The binder covers a largely acidic surface of a GCN5-related N-acetyltransferase from Cellulophaga, made up of helical residues with neighbouring loops and a strand. It is an antibody Fv, with a heavy chain (HC) and a light chain (LC), each numbered sequentially. The structures and binding outcomes here are all in silico predictions, not measurements.

Target: MALEFLKHTGNPDDFFKILPVDWQEALQLVWEKGSATSEIFVLKEENKVIAGGILFKDITADMQFFKEEAQLLLASKSYYIGYLWVLEARRGEDLGSLWLKSLKQYYPDNYFWLTIEEEGLIRFYEKNNFKLSFEKECNSEKEWLLKSI

Starting design: VH: DVQLQESGPSLVKPSQTLSLTCSVTGDSVTSRLWSWIRKFPGNRLEYMGYVPSWRSPRYNPSLKSRISITRDTSKNQYYLDLNSVTTEDTATYYCANGLGKYWGQGTLVTVSA VL: DIVLTQSPATLSVTPGNSVSLSCRASQSVENFLHWYQQKSHESPRLLIKYARRRESGIPSRFRGRGRGTRFRLSINSVETEDFGMYFCQQGATWPVTFGGGTKLEIK

In silico complex, binder last:
């Protein structure tokens, strides 16, 4: 029985339903505007989505803290990774790392970037060939932008 | 601006179905996750369930299939049905969006013989 | 279900003083922890989302901290309109759960 990495072309709910409730609401607003160019990638096991994420190719509201950086990065075909999630029961199996590696193999000529709101995630992404590039703070909110190497 | 308004009976007899309506203005009932939350006497809150625009509703297991959440896009409303109520279902019922930015004013429903 | 334990149950404070409210989760909720205020006869009002992010229109005297299982809500220089109930809520794992609340009252 093997894990399969694939671009999901069916009902996006197959991925969205595994996300935290909070993220499902955020996606409701973002997805309808950006879905024409956005791509869902999942890891499947026995036809079950166990991890996934979204590749955004156009500006979304999730990028607003780094709007200027986002415009430059997207114009240079460096695409945004959002909503990377692994089923809680499947944590600790390096599935997030596998997803990132598989995306790079799917698009070997592209670079990627992302933003995080938790400092502890910096180490995870640096382990996966991302480099911390920017840090911004506004009204006690901190965000970090990381770019793939 | 988004506004939510609960409506329905304030008194329901045991074993009956509690039915509430949430009227949504300022946004479409299909544009957000919409939820029902209740507050029991003693300030205990329970998240009952939600309905996203793109799939079937999801319900708190504590309600054991007694709950149904539906919507009507033509009226821009969504609904709560809670079957086989008991006095333990006496609470203030709120409609809200998924993250809880927008809430209705709440409606007290008493279940009493 | 994830149990959220809030303490203290009641906190008496003189306006102008600062307070800190605690919320502890029975298992990690990462940063999917939110804070609400509810005054008598009003609906809950979202204050802080994702542990630390203040909702639009919320005064800067409200500040959230924490990650994982331990969270705090601080109110610097409490004002008279701040009295009421405060609840934490997790949105990491279904079903969504709330803490039992902390009542902030005038001393």
């Amino acid at each position: 029985m093997a894990l399969e990495f694939l671009k999901h072309t069916g009902n996006p709910d197959d991925f969205f339903k595994i996300l935290p409730v909070d993220w499902q609401e955020a996606l409701q607003l973002v997805w309808e505007k950006g879905s024409a160019t956005s791509e869902i990638f999942v890891l499947k096991e026995e036809n079950k989505v166990i991890a996934g994420g979204i590749l955004f190719k156009d500006i979304t509201a999730d990028m607003q803290f780094f709007k200027e950086e986002a415009q430059l990065l997207l114009a240079s075909k460096s695409y945004y990774i959002g909503y990377l999630w692994v089923l809680e029961a499947r944590r600790g199996e390096d599935l997030g790392s596998l997803w990132l590696k598989s995306l790079k193999q799917y698009y070997p000529d592209n670079y990627f970037w992302l933003t995080i709101e938790e400092e502890g995630l910096i180490r995870f992404y640096e382990k996966n060939n991302f480099k911390l590039s920017f840090e911004k703070e506004c009204n006690s909110e901190k965000e970090w932008l990381l770019k793939s190497i | 601006d988004v506004q939510l308004q609960e409506s329905g009976p304030s008194l329901v007899k045991p074993s009956q179905t509690l039915s509430l309506t949430c009227s949504v203005t300022g946004d479409s009932v299909t544009s957000r996750l919409w939820s029902w939350i209740r507050k029991f006497p003693g300030n205990r809150l329970e998240y009952m369930g939600y309905v996203p625009s793109w799939r079937s509703p999801r319900y708190n297991p504590s309600l054991k299939s007694r709950i149904s959440i539906t919507r009507d896009t033509s009226k821009n409303q969504y609904y709560l049905d809670l079957n086989s109520v008991t006095t333990e279902d006496t609470a203030t019922y709120y409609c809200a969006n998924g993250l809880g930015k927008y809430w209705g004013q709440g409606t007290l429903v008493t279940v009493s013989a | 279900d994830i149990v959220l334990t809030q303490s203290p149950a009641t906190l008496s404070v003189t306006p102008g003083n600062s307070v800190s409210l605690s919320c502890r989760a029975s298992q990690s909720v990462e940063n999917f922890l939110h804070w609400y205020q509810q005054k008598s006869h009003e609906s809950p009002r979202l204050l802080i989302k994702y542990a630390r992010r203040r909702e639009s229109g919320i005064p800067s005297r409200f500040r959230g901290r924490g990650r994982g299982t331990r969270f705090r809500l601080s109110i610097n220089s409490v004002e008279t309109e701040d009295f009421g109930m405060y609840f934490c809520q997790q949105g990491a794992t279904w079903p969504v759960t709330f803490g039992g609340g902390t009542k902030l009252e005038i001393k």

Residues marked HC or LC, and all substitutions, belong to the binder; other residues are the target's. Each step is compared with the baseline, the best design so far, and only improvements are carried forward.

Q: How does HC S53T/L99Y affect predicted binding?

A: Unfavourably: it suffers. In the baseline, HC S53 hydrogen-bonds to Q28 and HC L99 rests against D22. Both replacements are bulkier and may crowd these sites, but the variant has no reliable pose to inspect.

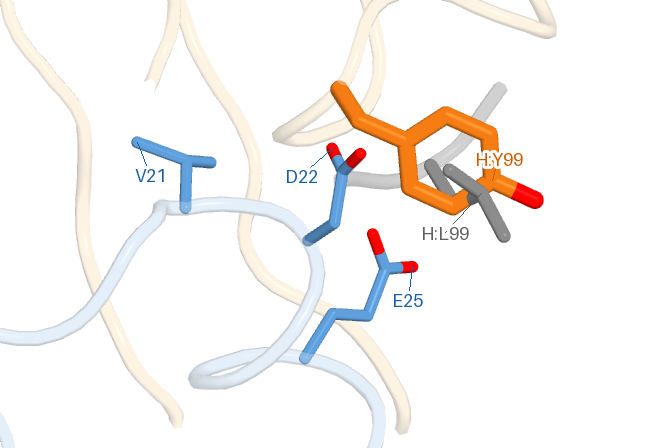
HC L99Y beside V21, D22 and E25, with the old side chain gray, the new one orange and target residues blue. The close-ups each come from a single predicted structure, whose polar contacts are dashed; the text follows the consensus of the predictions, so the two can differ.

Q: Is predicted binding lower or higher after LC F32W/R54Q?

A: Much lower. LC F32 nestles against P20, D22, W23 and W85, whereas LC R54 only grazes the target around E141. Tryptophan may be too large for the phenylalanine's site, though no dependable complex emerges to confirm this.

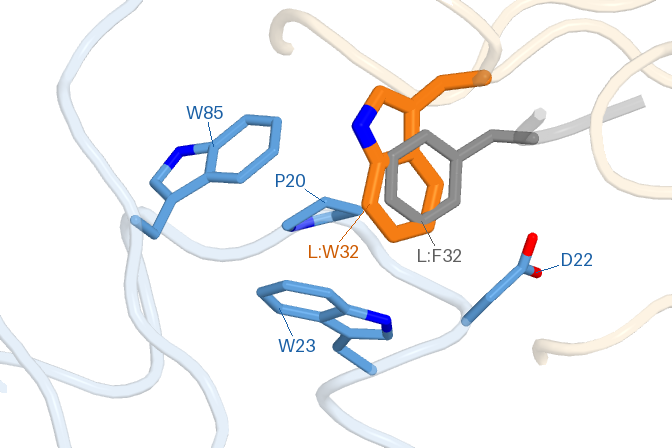
LC F32W with P20, D22, W23 and W85.

Q: Is HC T30I with LC G91E expected to increase affinity?

A: No; a large decrease is expected. HC T30 brushes Q28 and E32, and LC G91 lies at the edge of P20, V21 and D22. The variant cannot be placed with confidence, but glutamate would plausibly bring unwelcome bulk and negative charge beside D22.

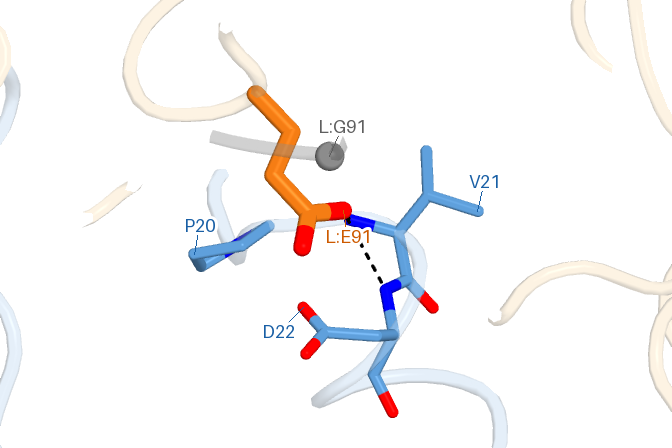
LC G91E with P20, V21 and D22.

Q: Does the LC F32Y/R53K variant hold the target more tightly?

A: Seemingly not; its predicted grip loosens sharply, leaving no trustworthy pose. Tyrosine adds a hydroxyl to the ring that lies against W23 and W85, while lysine replaces an arginine salt-bridged to E117 and E141. Either could matter, although a second loss involving LC F32 suggests a snug site.

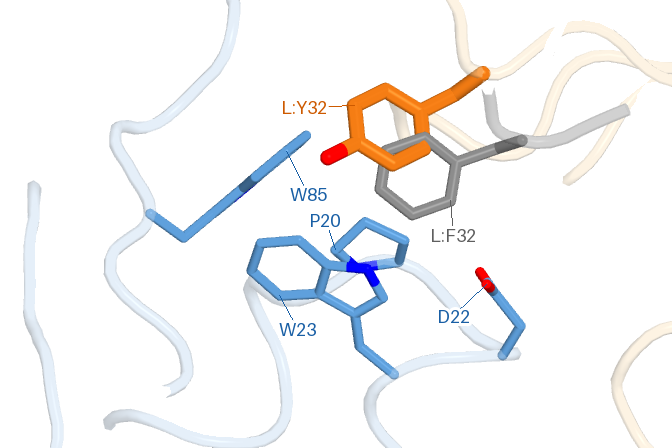
LC F32Y with P20, D22, W23 and W85.

Q: What does LC R52H/T93L do to predicted binding?

A: It leaves it essentially unaltered. LC position 52 gives up a salt bridge to E118 and merely skims E117, while LC position 93 loses its faint contact with E88. That bridge appears dispensable, perhaps because LC R67 also pairs with E118 in the baseline.

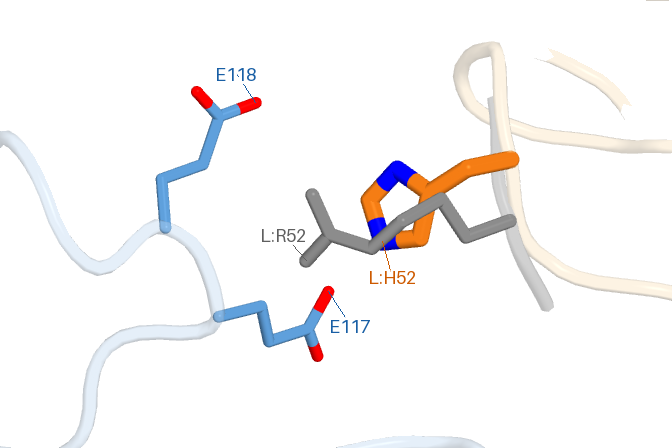
LC R52H with E117 and E118.

Q: Is predicted binding lower or higher after HC P52I with LC G91S?

A: Far lower. HC P52 has only a glancing contact with Q28, and the variant's pose is uncertain. Serine is small and uncharged, so if LC position 91 is responsible, even modest bulk near V21 and D22 may be costly.

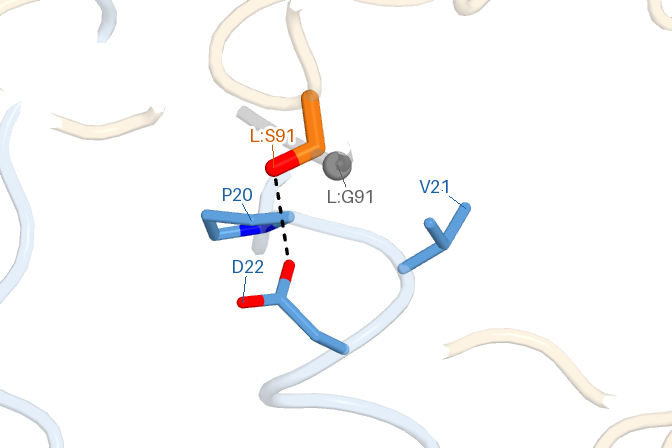
LC G91S with P20, V21 and D22.

Q: Should HC T30S/P52I increase affinity?

A: Yes, an increase is expected, and this becomes the baseline. HC S30 makes a backbone hydrogen bond to Q28, and HC I52 packs against Q24 and Q28, although HC L33 loses its contact with Q24. Two marginal positions now engage the helix, and they share the credit. Since isoleucine is accommodated here, LC G91S is the likelier cause of the previous loss.

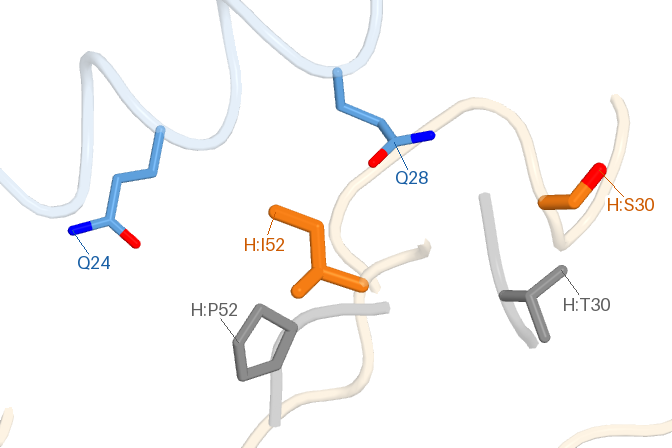
HC P52I and T30S with Q24 and Q28.

Q: Does the variant with HC I52V and LC G91T hold on more tightly?

A: Seemingly not; its modelled grip is far weaker, with no credible pose. Valine shortens the side chain lying against Q24 and Q28. LC G91 now forms backbone-to-backbone hydrogen bonds with V21 and D22, a close approach that branched threonine could obstruct.

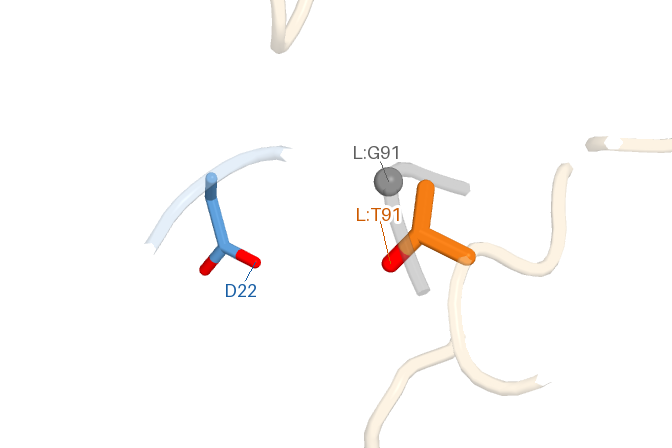
LC G91T with D22.

Q: How would we characterise the predicted effect of LC R54H/A92K?

A: Favourable: binding improves, and both substitutions join the baseline. Both original residues make only slight contact. LC H54 now hydrogen-bonds to E141, including through the backbone, while LC K92 makes a backbone-to-backbone bond with V21 and a salt bridge with E88. Polar and basic groups suit these glutamates, though we cannot separate their contributions.

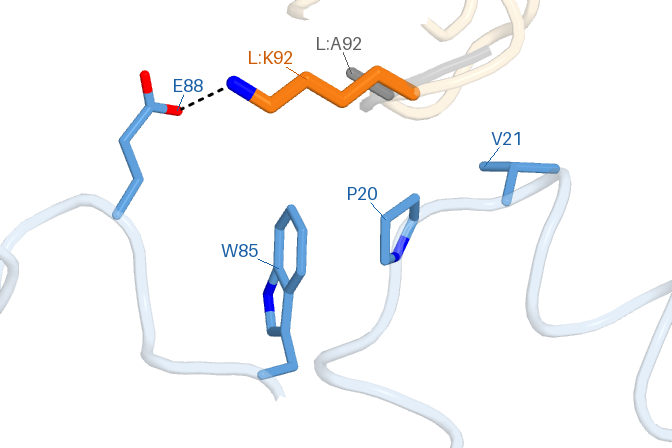
LC A92K with P20, V21, W85 and E88.

Q: Is predicted binding lower or higher after HC R32Y/L33H?

A: Neither; it is essentially the same. HC R32, salt-bridged to E25 at the start, by now only brushes Q28 and L29, and tyrosine likewise brushes Q28. Histidine keeps leucine's packing against E25 and adds a hydrogen bond, with no evident net benefit.

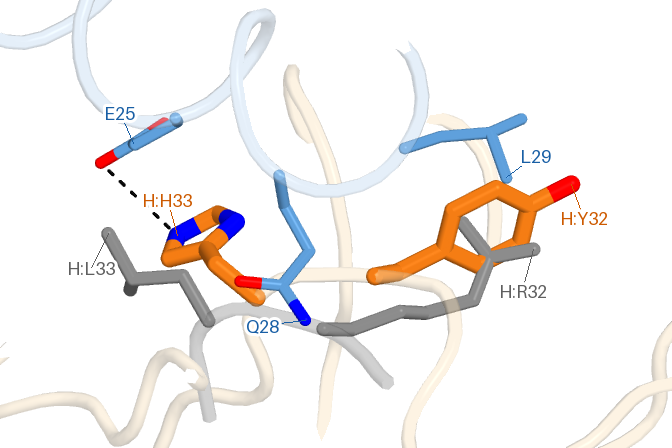
HC L33H and R32Y with E25, Q28 and L29.

Q: Is HC R32Q/L33S expected to increase affinity?

A: Yes, an increase is expected, giving a new baseline. HC Q32 settles against L29, and HC S33 retains contact with E25. Nearby, HC Y47 gains a hydrogen bond to E25, HC Y50 packs against that glutamate, and HC L99 reaches A26. The smaller pair may let the helix seat more closely than either bulkier pair does.

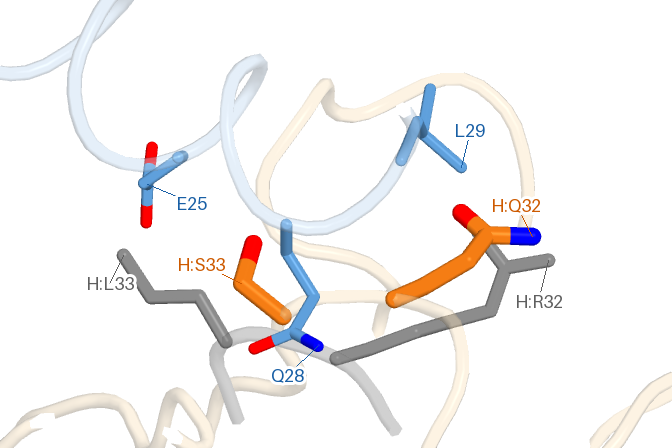
HC L33S and R32Q with E25, Q28 and L29.

Q: Does the HC S53K/L99P variant hold on more tightly?

A: Seemingly not; its predicted grip stays similar. Lysine keeps the backbone bond to Q28 but trades serine's other hydrogen bond there for a salt bridge with E32. Proline loses leucine's packing against E25 and A26. Gains and losses may cancel, and lysine's fit argues against simple crowding at HC position 53 in the first step.

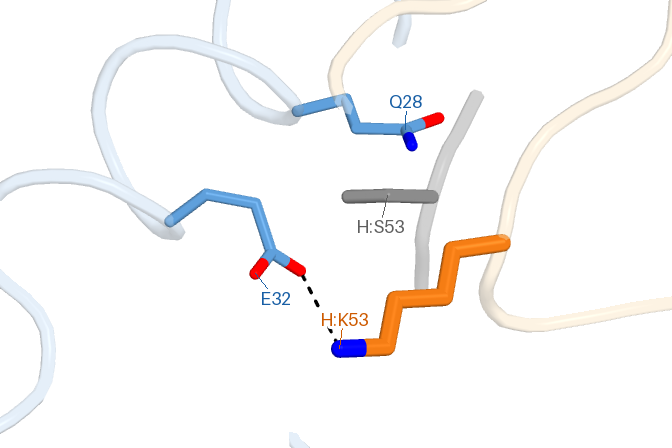
HC S53K with Q28 and E32.

Q: What is the predicted effect of HC S31Q with LC R53K?

A: Neutral: binding is about the same. HC position 31 stays peripheral, near Q28 and L29. Lysine preserves arginine's packing against E117 and E141 and its salt bridge with E143, but loses the E117 bridge and a hydrogen bond to the K142 backbone. This tolerance points toward LC F32Y in the earlier loss, although the baseline has since changed.

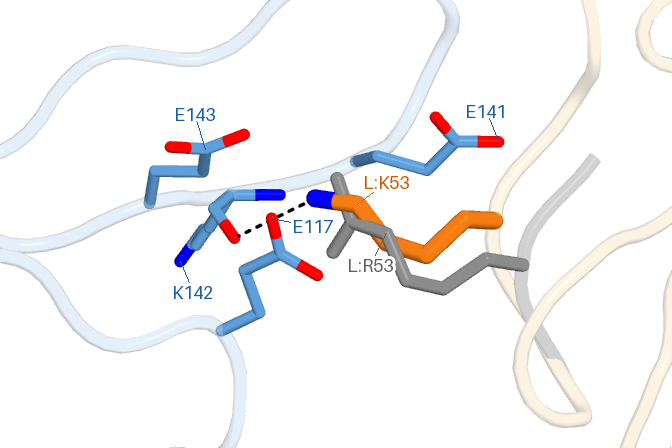
LC R53K with E117, E141, K142 and E143.

Q: Is predicted binding lower or higher after HC S31I/Y50F?

A: Neither; it hardly differs. Isoleucine, like serine, only skims the helix. Phenylalanine keeps tyrosine's packing against E25 and adds V21, suggesting that the hydroxyl is dispensable in this baseline.

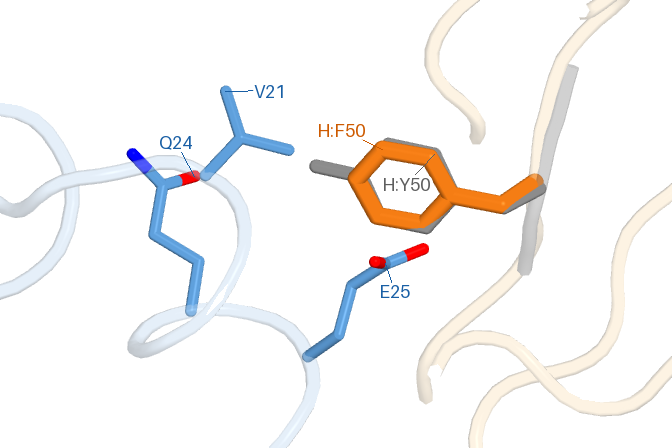
HC Y50F with V21, Q24 and E25.

Q: Should LC R53Y/G91A increase affinity?

A: No; a decrease is expected. Tyrosine still packs against E117 and E141 and hydrogen-bonds to the E117 backbone, but forfeits the salt bridges to E117 and E143. Alanine keeps glycine's backbone bonds and presses against D22, while LC H34 loses its packing there and LC Y50 gains a hydrogen bond. Lost charge, added bulk or both could be responsible.

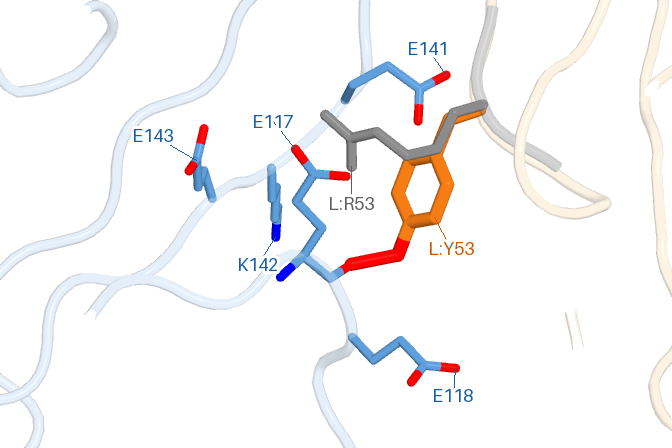
LC R53Y with E117, E118, E141, K142 and E143.

Q: Does the variant with HC S30M and LC T93R hold on more tightly?

A: Seemingly not; its computed grip is much the same. Methionine keeps serine's backbone hydrogen bond to Q28, which needs no particular side chain. Arginine, like threonine, only grazes V21, and its charge finds no partner.

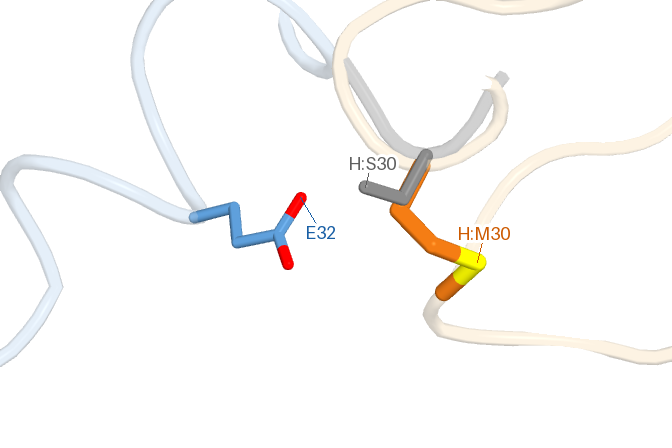
HC S30M with E32.

The best design overall carries HC T30S/R32Q/L33S/P52I and LC R54H/A92K. It is predicted to bind far better than the start, with a confidently modelled interface.

Final design: VH: DVQLQESGPSLVKPSQTLSLTCSVTGDSVSSQSWSWIRKFPGNRLEYMGYVISWRSPRYNPSLKSRISITRDTSKNQYYLDLNSVTTEDTATYYCANGLGKYWGQGTLVTVSA VL: DIVLTQSPATLSVTPGNSVSLSCRASQSVENFLHWYQQKSHESPRLLIKYARRHESGIPSRFRGRGRGTRFRLSINSVETEDFGMYFCQQGKTWPVTFGGGTKLEIK

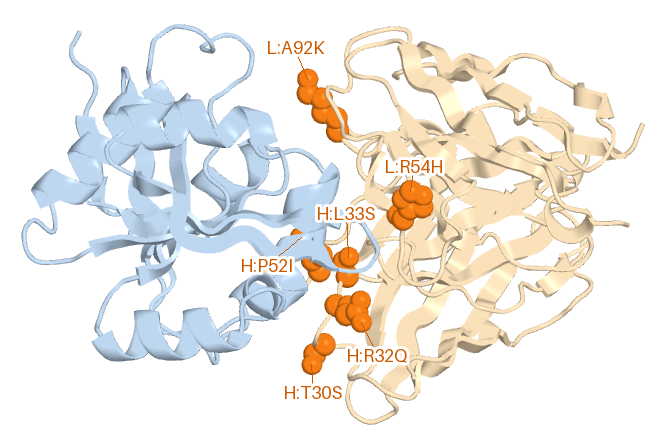
The whole final complex, with the target pale blue, the binder pale orange and side chains that differ from the start as orange spheres.

What, then, does this target want? Around P20 to W23, the predictions favor phenylalanine at LC 32 and glycine at LC 91, supported by LC H34 and Y50 against D22 and LC W94 and V96 against V21. Along Q24 to L29, they favor HC I52 for packing, the compact polar pair HC Q32 and S33, an aromatic ring at HC 50, and backbone bonds to Q28 from HC 30 and 53. HC W54 and R55, never varied, cover D13 and F16.

At the acidic edge, they favor a basic residue at LC 53, lysine at LC 92 facing E88, and histidine at LC 54 to hydrogen-bond with E141. Extra charge or bulk at peripheral HC 31 and LC 93 shows no benefit. Above all, avoid enlarging LC F32 or G91: although always paired with another substitution, every such change accompanies weaker predicted binding.